The target is a putative restriction endonuclease domain-containing protein from Bryobacterales.

Target sequence, possibly a single domain of the protein: MDASDPDQYLRGAPELVIEVKSPSNTRRQLQELAALCLANGALEFWIVDPDASNVSVVRAEGSAVVYASGSCIPLAPFRGGELAVDEIFG

Starting nanobody, numbered sequentially along the chain: QVQLVESGGGLVQAGGSLTLSCVASGRTSSILGVGWFRQAPGKEREFVAAITWSLGFPNYADSVKGRFTISRDDAKNTVYLQMNSLKPEETAVYYCAAQGSTYDPGSEGLYDYWGQGTQVTVSS

Predicted starting complex, target first:
């Protein structure tokens, strides 16, 4: 029910881009990818960090928020509701 | 437990530059982000800038964008605030603070750990 809504994809550029951090990703590479995606129409860019068990949500307006274990990520820009971080990693 | 120690405050002329440092120690792996706040005499403490700990995404108050730069030294558990083009109204005690439970950079009440503060005085 998250970014997989096919009607949103059919309307053009992806509104939510999700990257899973790997050991090969540098901090600079992830920052540059976030900026590129947000400049090209994404509403949010998420970086899922399996080692830290958190999700960094970078938004087009330039803010970043980090959701750690025990918290929930709002899905308001998409279809509403929320996604528990523990469900991503559990 | 996280301890934060600020340094780098001092007296500077209007238009000048100053770099503040915030060294974190203790359980630094639990830090989600570090921010800077400032409090001028007779005013409420206000947000200046913050940076996510792991990935270094910055956020700035509108009043300092383009003049201040926040950065993190990965090797030293240190966050820097480079302040350029300083104005007399930016005279304040500057505090370093860290969030360990939730990171929302402008939300003062979510910062769990606070430093003692460092005085910045900008003369006209």
């Amino acid at each position: 029910m998250d970014a997989s809504d096919p009607d949103q994809y059919l309307r053009g550029a992806p509104e939510l881009v999700i990257e899973v951090k790997s050991p090969s990703n540098t901090r600079r590479q992830l920052q540059e990818l976030a900026a590129l995606c947000l400049a090209n129409g994404a509403l949010e860019f998420w970086i899922v960090d399996p080692d830290a068990s958190n999700v960094s949500v970078v938004r087009a307006e330039g803010s970043a928020v980090v959701y750690a274990s025990g918290s929930c990520i709002p899905l308001a820009p998409f279809r509403g509701g929320e996604l528990a971080v523990d469900e991503i990693f559990g | 437990q996280v301890q934060l120690v600020e340094s780098g405050g001092g007296l500077v002329q209007a238009g000048g530059s100053l770099t503040l440092s915030c060294v974190a120690s203790g359980r630094t792996s639990s830090i989600l982000g570090v921010g800077w706040f400032r409090q001028a005499p007779g005013k409420e403490r206000e947000f200046v800038a913050a940076i996510t700990w792991s990935l270094g995404f910055p956020n700035y108050a509108d009043s300092v964008k383009g003049r201040f730069t926040i950065s993190r030294d990965d090797a030293k558990n240190t966050v820097y605030l480079q302040m350029n083009s300083l104005k007399p109204e930016e005279t304040a005690v500057y505090y370093c603070a860290a969030q360990g439970s939730t990171y929302d950079p402008g939300s003062e009440g979510l910062y769990d750990y606070w430093g003692q503060g460092t005085q910045v005085t900008v003369s006209s």

All structures and binding effects described here came from computation, not from measurement.

## Variant 1: positions 52 and 55

The mutations p.Thr52Asn and p.Leu55Glu, both in the binder's CDR2, together scored far below the starting sequence. Thr52 had rested against the target's Val66, while Leu55 lay against the target's Lys21 and Ile47 and made a backbone hydrogen bond to its Gln31. The variant could not be placed reliably on the target. Putting more polar groups against nonpolar surface may have been costly, but either mutation could have been responsible. Both were dropped.

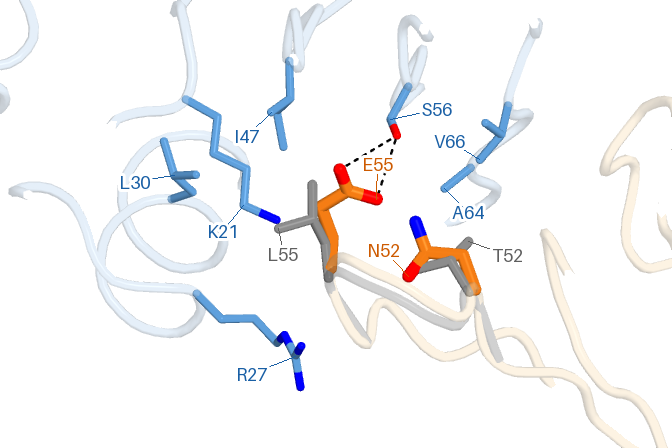
The p.Thr52Asn and p.Leu55Glu sites, with old side chains in gray, new ones in orange and target residues, including Lys21, Ile47 and Val66, in blue. These views use one predicted model apiece and draw its polar contacts as dashes; the text goes by what most predictions agree on, which may be fewer bonds.

## Variant 2: position 103

With p.Tyr103Phe in CDR3, the modelled interface improved greatly. Tyr103 had lain along the target strand at Ala64, Val65 and Val66, its backbone hydrogen-bonded to that of Val66. Phenylalanine kept this bond and confined its packing to Val66. In CDR2, Thr52 and Asn59 gained contact with the target's Ala64, and Asn59 also formed a hydrogen bond to that residue's backbone. Removing the hydroxyl plausibly suited this nonpolar patch and let CDR2 settle closer. This variant became the parent sequence.

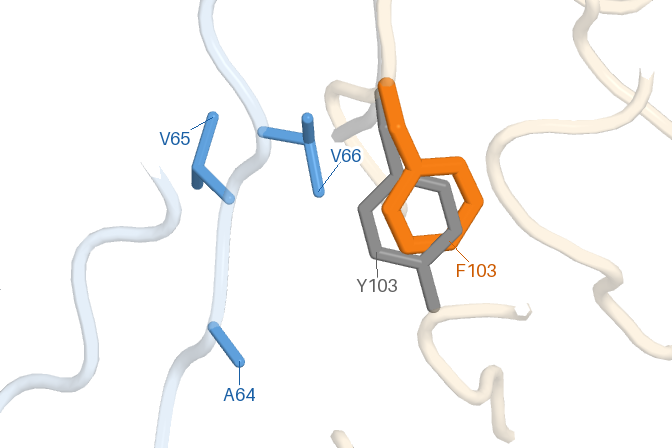
The p.Tyr103Phe site beside the target's Ala64, Val65 and Val66.

## Variant 3: position 52

By the score, p.Thr52Lys in CDR2 was far inferior to the parent sequence. Threonine had fitted against the target's Ala64 and Val66, whereas lysine left the complex without a dependable model. A long, charged side chain probably could not be accommodated where a compact one had met these small hydrophobic residues. Thr52 was retained.

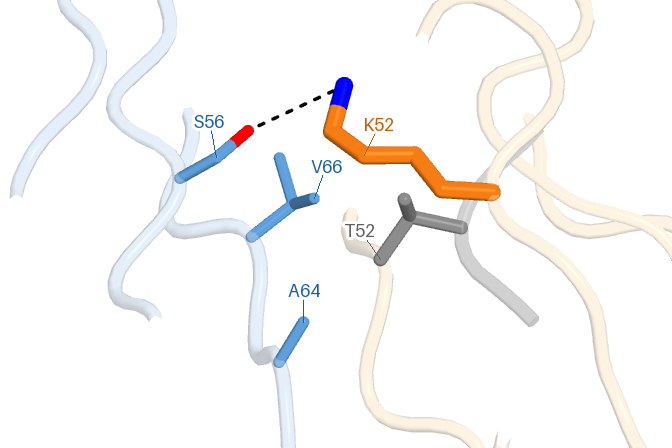
The p.Thr52Lys site with the target's Ser56, Ala64 and Val66.

## Variant 4: positions 52 and 54

Combining p.Thr52Arg with p.Ser54Asp in CDR2 was expected to hurt binding severely. Thr52 had been seated on the target's Ala64 and Val66, while Ser54 only grazed its Arg27. No trustworthy arrangement of the complex emerged. Arginine was the likelier cause, given the result with lysine, although this pair did not isolate it. Neither mutation was kept.

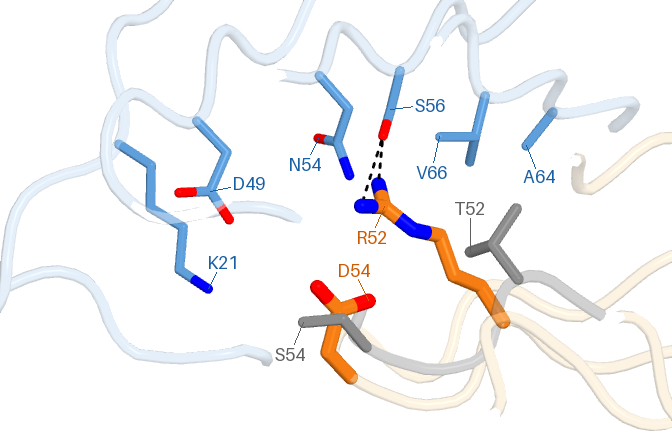
The p.Thr52Arg and p.Ser54Asp sites among target residues including Lys21, Asp49, Ala64 and Val66.

## Variant 5: position 57

The modelled interface deteriorated sharply with p.Phe57Ile in CDR2. The phenylalanine ring had bridged the target's helix, at Gln31 and Ala34, and its strands, at Ile47, Val58 and Ala64. Isoleucine reached only Ala64, with which the binder's Thr52 and Asn59 no longer packed. New contacts from the binder's Leu32 to the target's Val66 and Ala68 did not compensate. Hydrophobicity alone appeared insufficient for a pocket that suited a broad, flat ring, and Phe57 stayed.

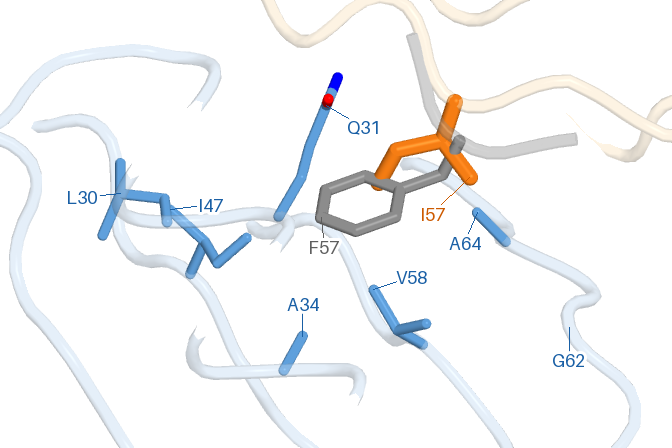
The p.Phe57Ile site surrounded by the target's Gln31, Ala34, Ile47, Val58 and Ala64.

## Variant 6: positions 32 and 56

A variant carrying p.Leu32Tyr in CDR1 and p.Gly56Lys in CDR2 scored about level with the parent sequence. Leu32 had only brushed the target's Asn54, Val66 and Ala68, and tyrosine made fuller contact with the latter two. Gly56 had skimmed the target's Arg27 and Gln31; lysine lay against Arg27, bringing positive charges together. The binder's Lys65 also gained a hydrogen bond to the backbone of the target's Glu61. Added packing and repulsion may have cancelled, or each may have mattered little. The pair was not adopted.

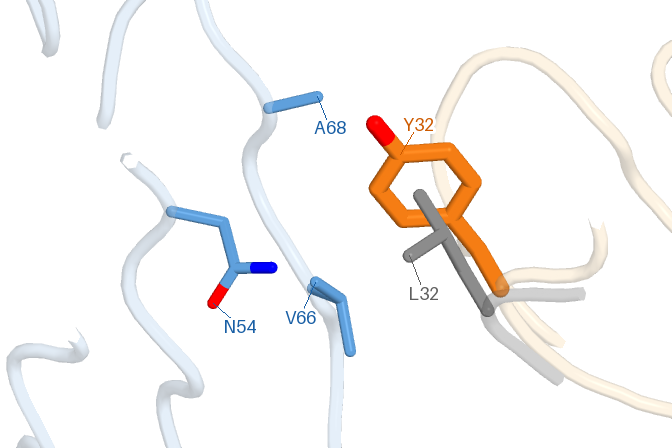
The p.Leu32Tyr site near the target's Asn54, Val66 and Ala68.

## Variant 7: position 103

The CDR3 mutation p.Phe103Leu scored below the parent sequence. Leucine preserved the backbone hydrogen bond with the target's Val66 but lost the packing that the ring had supplied. The neighboring binder residue, Thr102, also lost its hydrogen bond to the Val66 backbone, although the binder's Leu32 gained contact with Val66. The smaller, branched side chain probably covered the strand less well, so phenylalanine was kept.

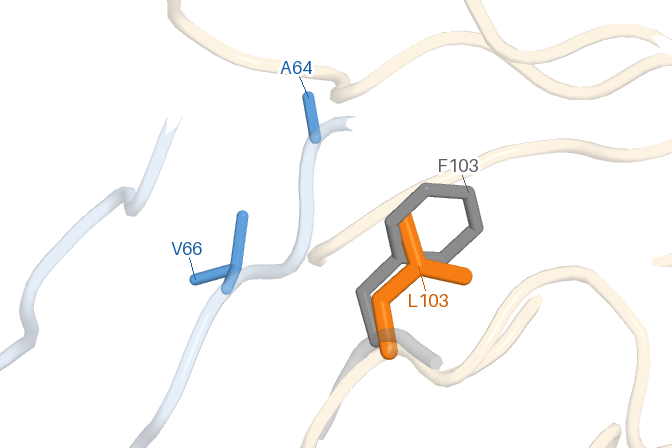
The p.Phe103Leu site with the target's Ala64 and Val66.

## Variant 8: position 102

Introducing p.Thr102Ile into CDR3 was expected to hurt binding. Threonine had formed a hydrogen bond to the backbone of the target's Val66. Isoleucine, which has no hydroxyl, leaned against the target's Tyr67 instead. The cost could have come from the missing bond or from extra bulk beside the strand, and this variant could not distinguish them. It was set aside.

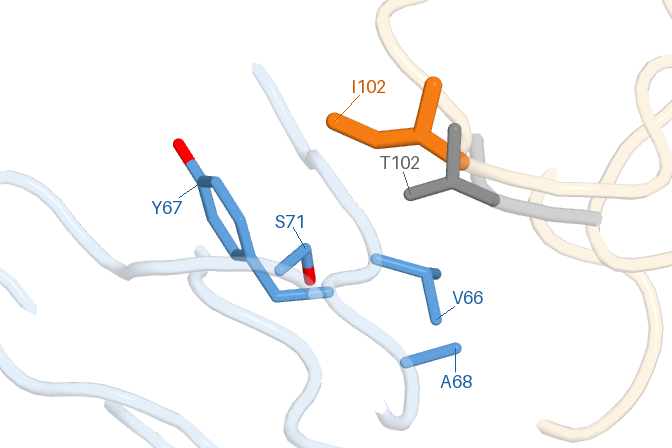
The p.Thr102Ile site near the target's Val66, Tyr67, Ala68 and Ser71.

## Variant 9: position 103

With p.Phe103Lys, the design was inferior by the score. Both the packing and the backbone hydrogen bond between this CDR3 residue and the target's Val66 disappeared, leaving only a glancing contact with Val65. A flexible, charged side chain seemed poorly suited to holding the loop against a valine-rich strand. The parent sequence was unchanged.

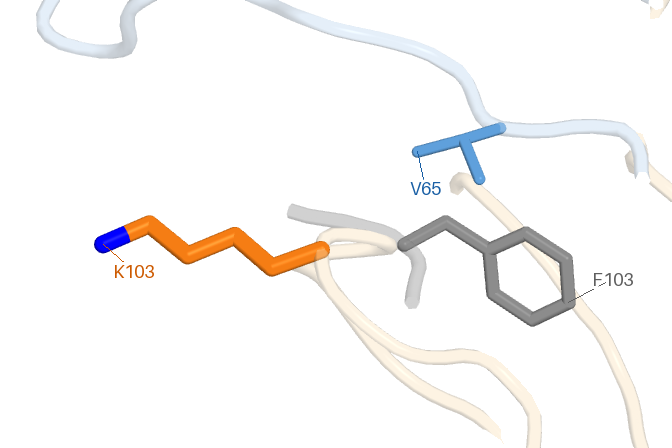
The p.Phe103Lys site near the target's Val65, with the old binder laid onto the new pose.

## Variant 10: position 58

The CDR2 mutation p.Pro58Glu left the score essentially unchanged. Proline had been at the fringe of the target's Gly62 and Ala64, and glutamate stayed marginally in contact with Gly62. The binder's Thr52 and Asn59 lost their interactions with the target's Ala64. Meanwhile, its Leu32 gained contact with the target's Val66 and Ala68, and its Asp104 with Val65. These shifts may have balanced out, and the mutation was not carried forward.

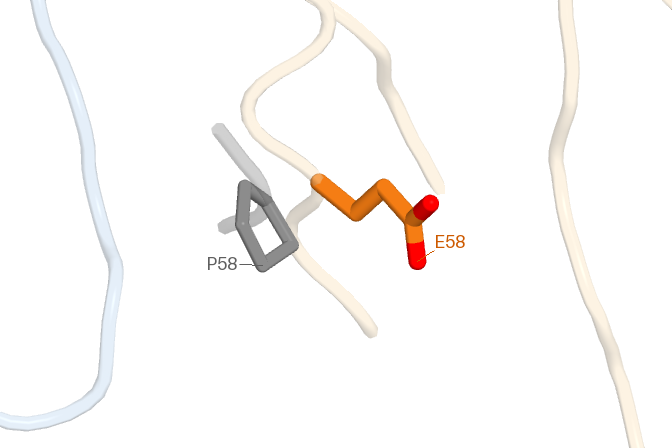
The p.Pro58Glu site, with no target residue close enough to be drawn.

## Variant 11: positions 54 and 59

Together, p.Ser54Pro and p.Asn59Tyr in CDR2 scored far below the parent sequence. Ser54 had made only light contact with the target's Arg27, but Asn59 had sat against Ser63 and Ala64 and hydrogen-bonded to the Ala64 backbone. The variant had no reliably predicted binding mode. Proline might have distorted the loop, or tyrosine might have been too large to take over asparagine's role. Both were discarded.

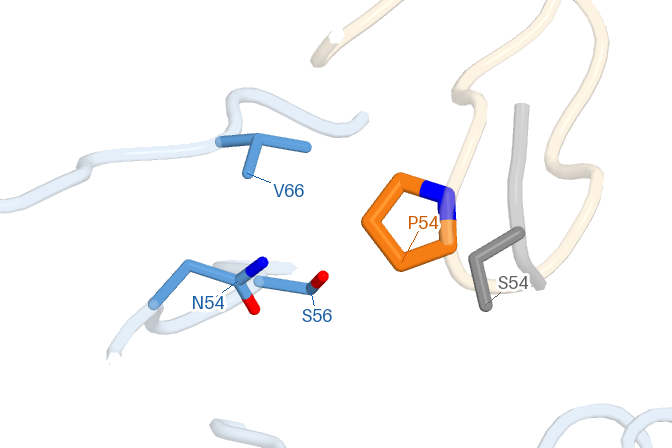
The p.Ser54Pro site with the target's Asn54, Ser56 and Val66.

## Variant 12: positions 102 and 106

The CDR3 pair p.Thr102Gly and p.Gly106Leu scored above the parent sequence. Glycine gave up threonine's hydrogen bond to the backbone of the target's Val66 and only brushed Val66 and Ala68. Position 106 had no persistent contact with the target before or after, so the contacts did not explain the gain. A change in loop shape was possible, but neither mutation could be credited alone. The threonine bond was evidently dispensable here, suggesting that bulk had contributed to the earlier isoleucine result. Both mutations entered the parent sequence.

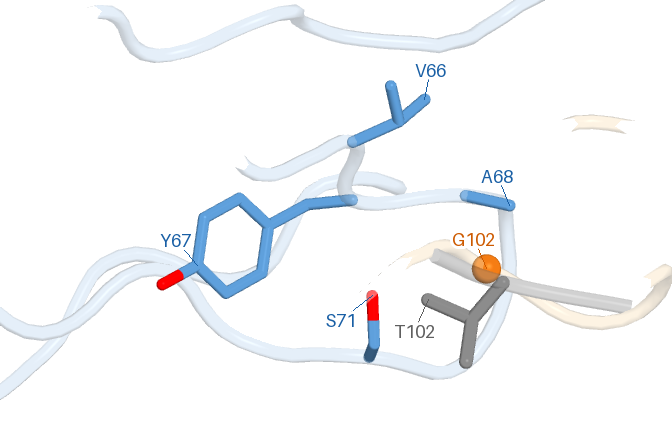
The p.Thr102Gly site beside the target's Val66, Tyr67, Ala68 and Ser71.

## Variant 13: positions 55 and 105

The modelled interface deteriorated when p.Leu55Tyr in CDR2 was combined with p.Pro105Gly in CDR3. Tyrosine kept leucine's contact with the target's Ile47 and its backbone hydrogen bond to Gln31. It also reached the target's Lys21 and Leu30 and hydrogen-bonded to Asp49. Glycine, however, lost proline's contact with the target's Val65, and the binder's Asn59 no longer packed against Ala64. A looser CDR3 may have outweighed the added contacts, though tyrosine itself could have been unfavorable. Neither was retained.

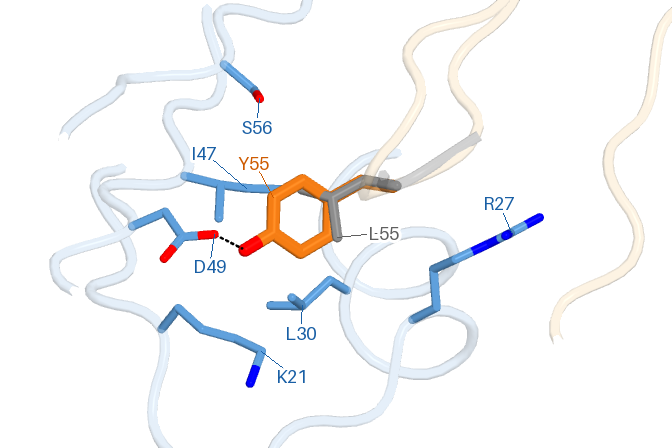
The p.Leu55Tyr site among target residues including Lys21, Leu30, Ile47 and Asp49.

## Variant 14: positions 57 and 59

The design with p.Phe57Ser and p.Asn59Gly in CDR2 was far inferior by the score. These mutations removed the ring that filled the target's helix-to-strand pocket and the amide that bonded to its Ala64 backbone. No credible complex was predicted. The earlier isoleucine variant suggested that losing the ring could have been enough, leaving the effect of Gly59 unresolved. The parent sequence stood.

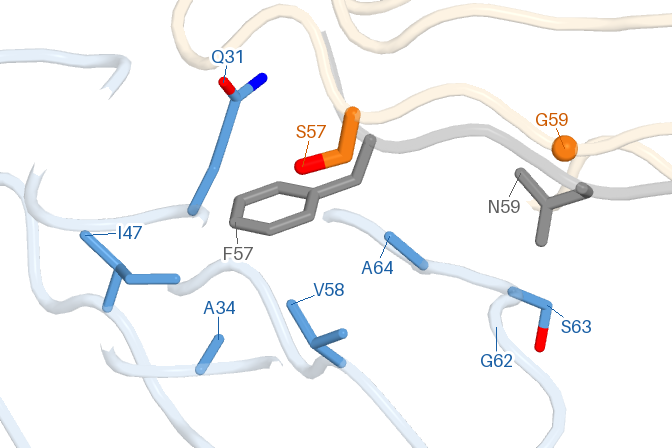
The p.Phe57Ser and p.Asn59Gly sites with target residues including Gln31, Ile47, Val58, Ser63 and Ala64.

## Variant 15: position 103

In CDR3, p.Phe103Trp was expected to hurt binding greatly. Phenylalanine had combined packing and backbone hydrogen bonding at the target's Val66, whereas tryptophan gave no dependable placement. The larger indole probably did not fit. Alongside tyrosine, leucine and lysine, this pointed to a narrow preference for a nonpolar ring of moderate size. Phe103 remained.

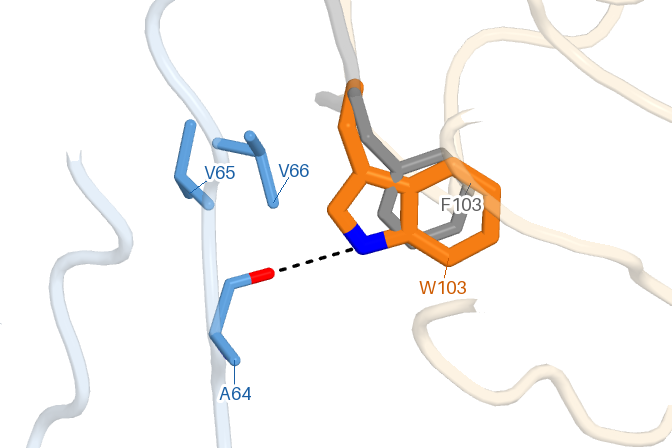
The p.Phe103Trp site against the target's Ala64, Val65 and Val66.

## Variant 16: positions 29 and 54

Adding p.Ser29Asp in CDR1 and p.Ser54Asp in CDR2 made no appreciable difference to the score. Position 29 had no lasting target contact in either form. Asp54 kept serine's backbone hydrogen bond to the target's Arg27 and formed a salt bridge with Lys21, but also approached the negatively charged Asp49. Attraction and repulsion may have offset each other. Tolerance of Asp54 here further implicated Arg52 in variant 4. The pair was not kept.

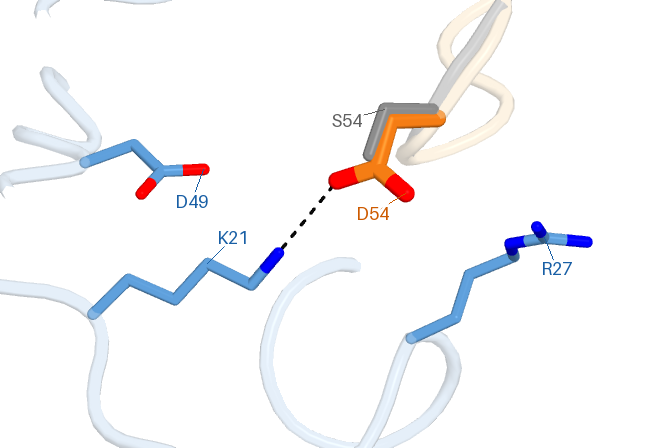
The p.Ser54Asp site with the target's Lys21, Arg27 and Asp49.

## The resulting design

The best design was variant 12, carrying p.Thr102Gly, p.Tyr103Phe and p.Gly106Leu. It scored far above the starting nanobody, and its interface was predicted with confidence.

Final sequence: QVQLVESGGGLVQAGGSLTLSCVASGRTSSILGVGWFRQAPGKEREFVAAITWSLGFPNYADSVKGRFTISRDDAKNTVYLQMNSLKPEETAVYYCAAQGSGFDPLSEGLYDYWGQGTQVTVSS

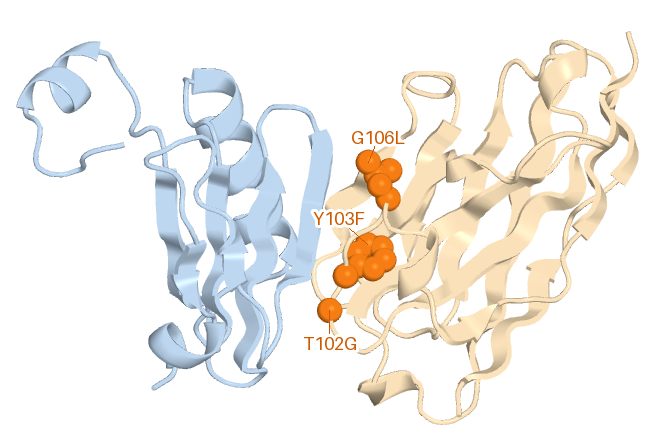
The whole final complex, with the target in pale blue, the binder in pale orange and side chains that differ from the start as orange spheres.

## What the predictions favored

The predictions favored a binder that filled the pocket between the target's helix and strands while gripping the strand from Ser63 to Val66. The clearest requirements were the broad ring of Phe57 in the pocket, the compact, uncharged Thr52 against Ala64 and Val66, and the nonpolar ring of Phe103, whose backbone paired with Val66.

Supporting contacts came from the binder's Leu55 at the target's Ile47 and Gln31, Asn59 at Ser63 and Ala64, and Pro105 at Val65. These binder residues were changed only in pairs, so their individual importance remained uncertain, as did the separate roles of the favored Gly102 and Leu106. The target's Arg27 made a backbone hydrogen bond with the binder's Ser54 and a salt bridge with framework Asp74, despite the like charge of the binder's Arg72 nearby.

The predictions argued against long, charged side chains at binder position 52, loss of the ring at 57, isoleucine at 102, and tyrosine, leucine, lysine or tryptophan at 103. Variants that added charge around the rim, at positions 29, 54, 56 or 58, brought no predicted gain.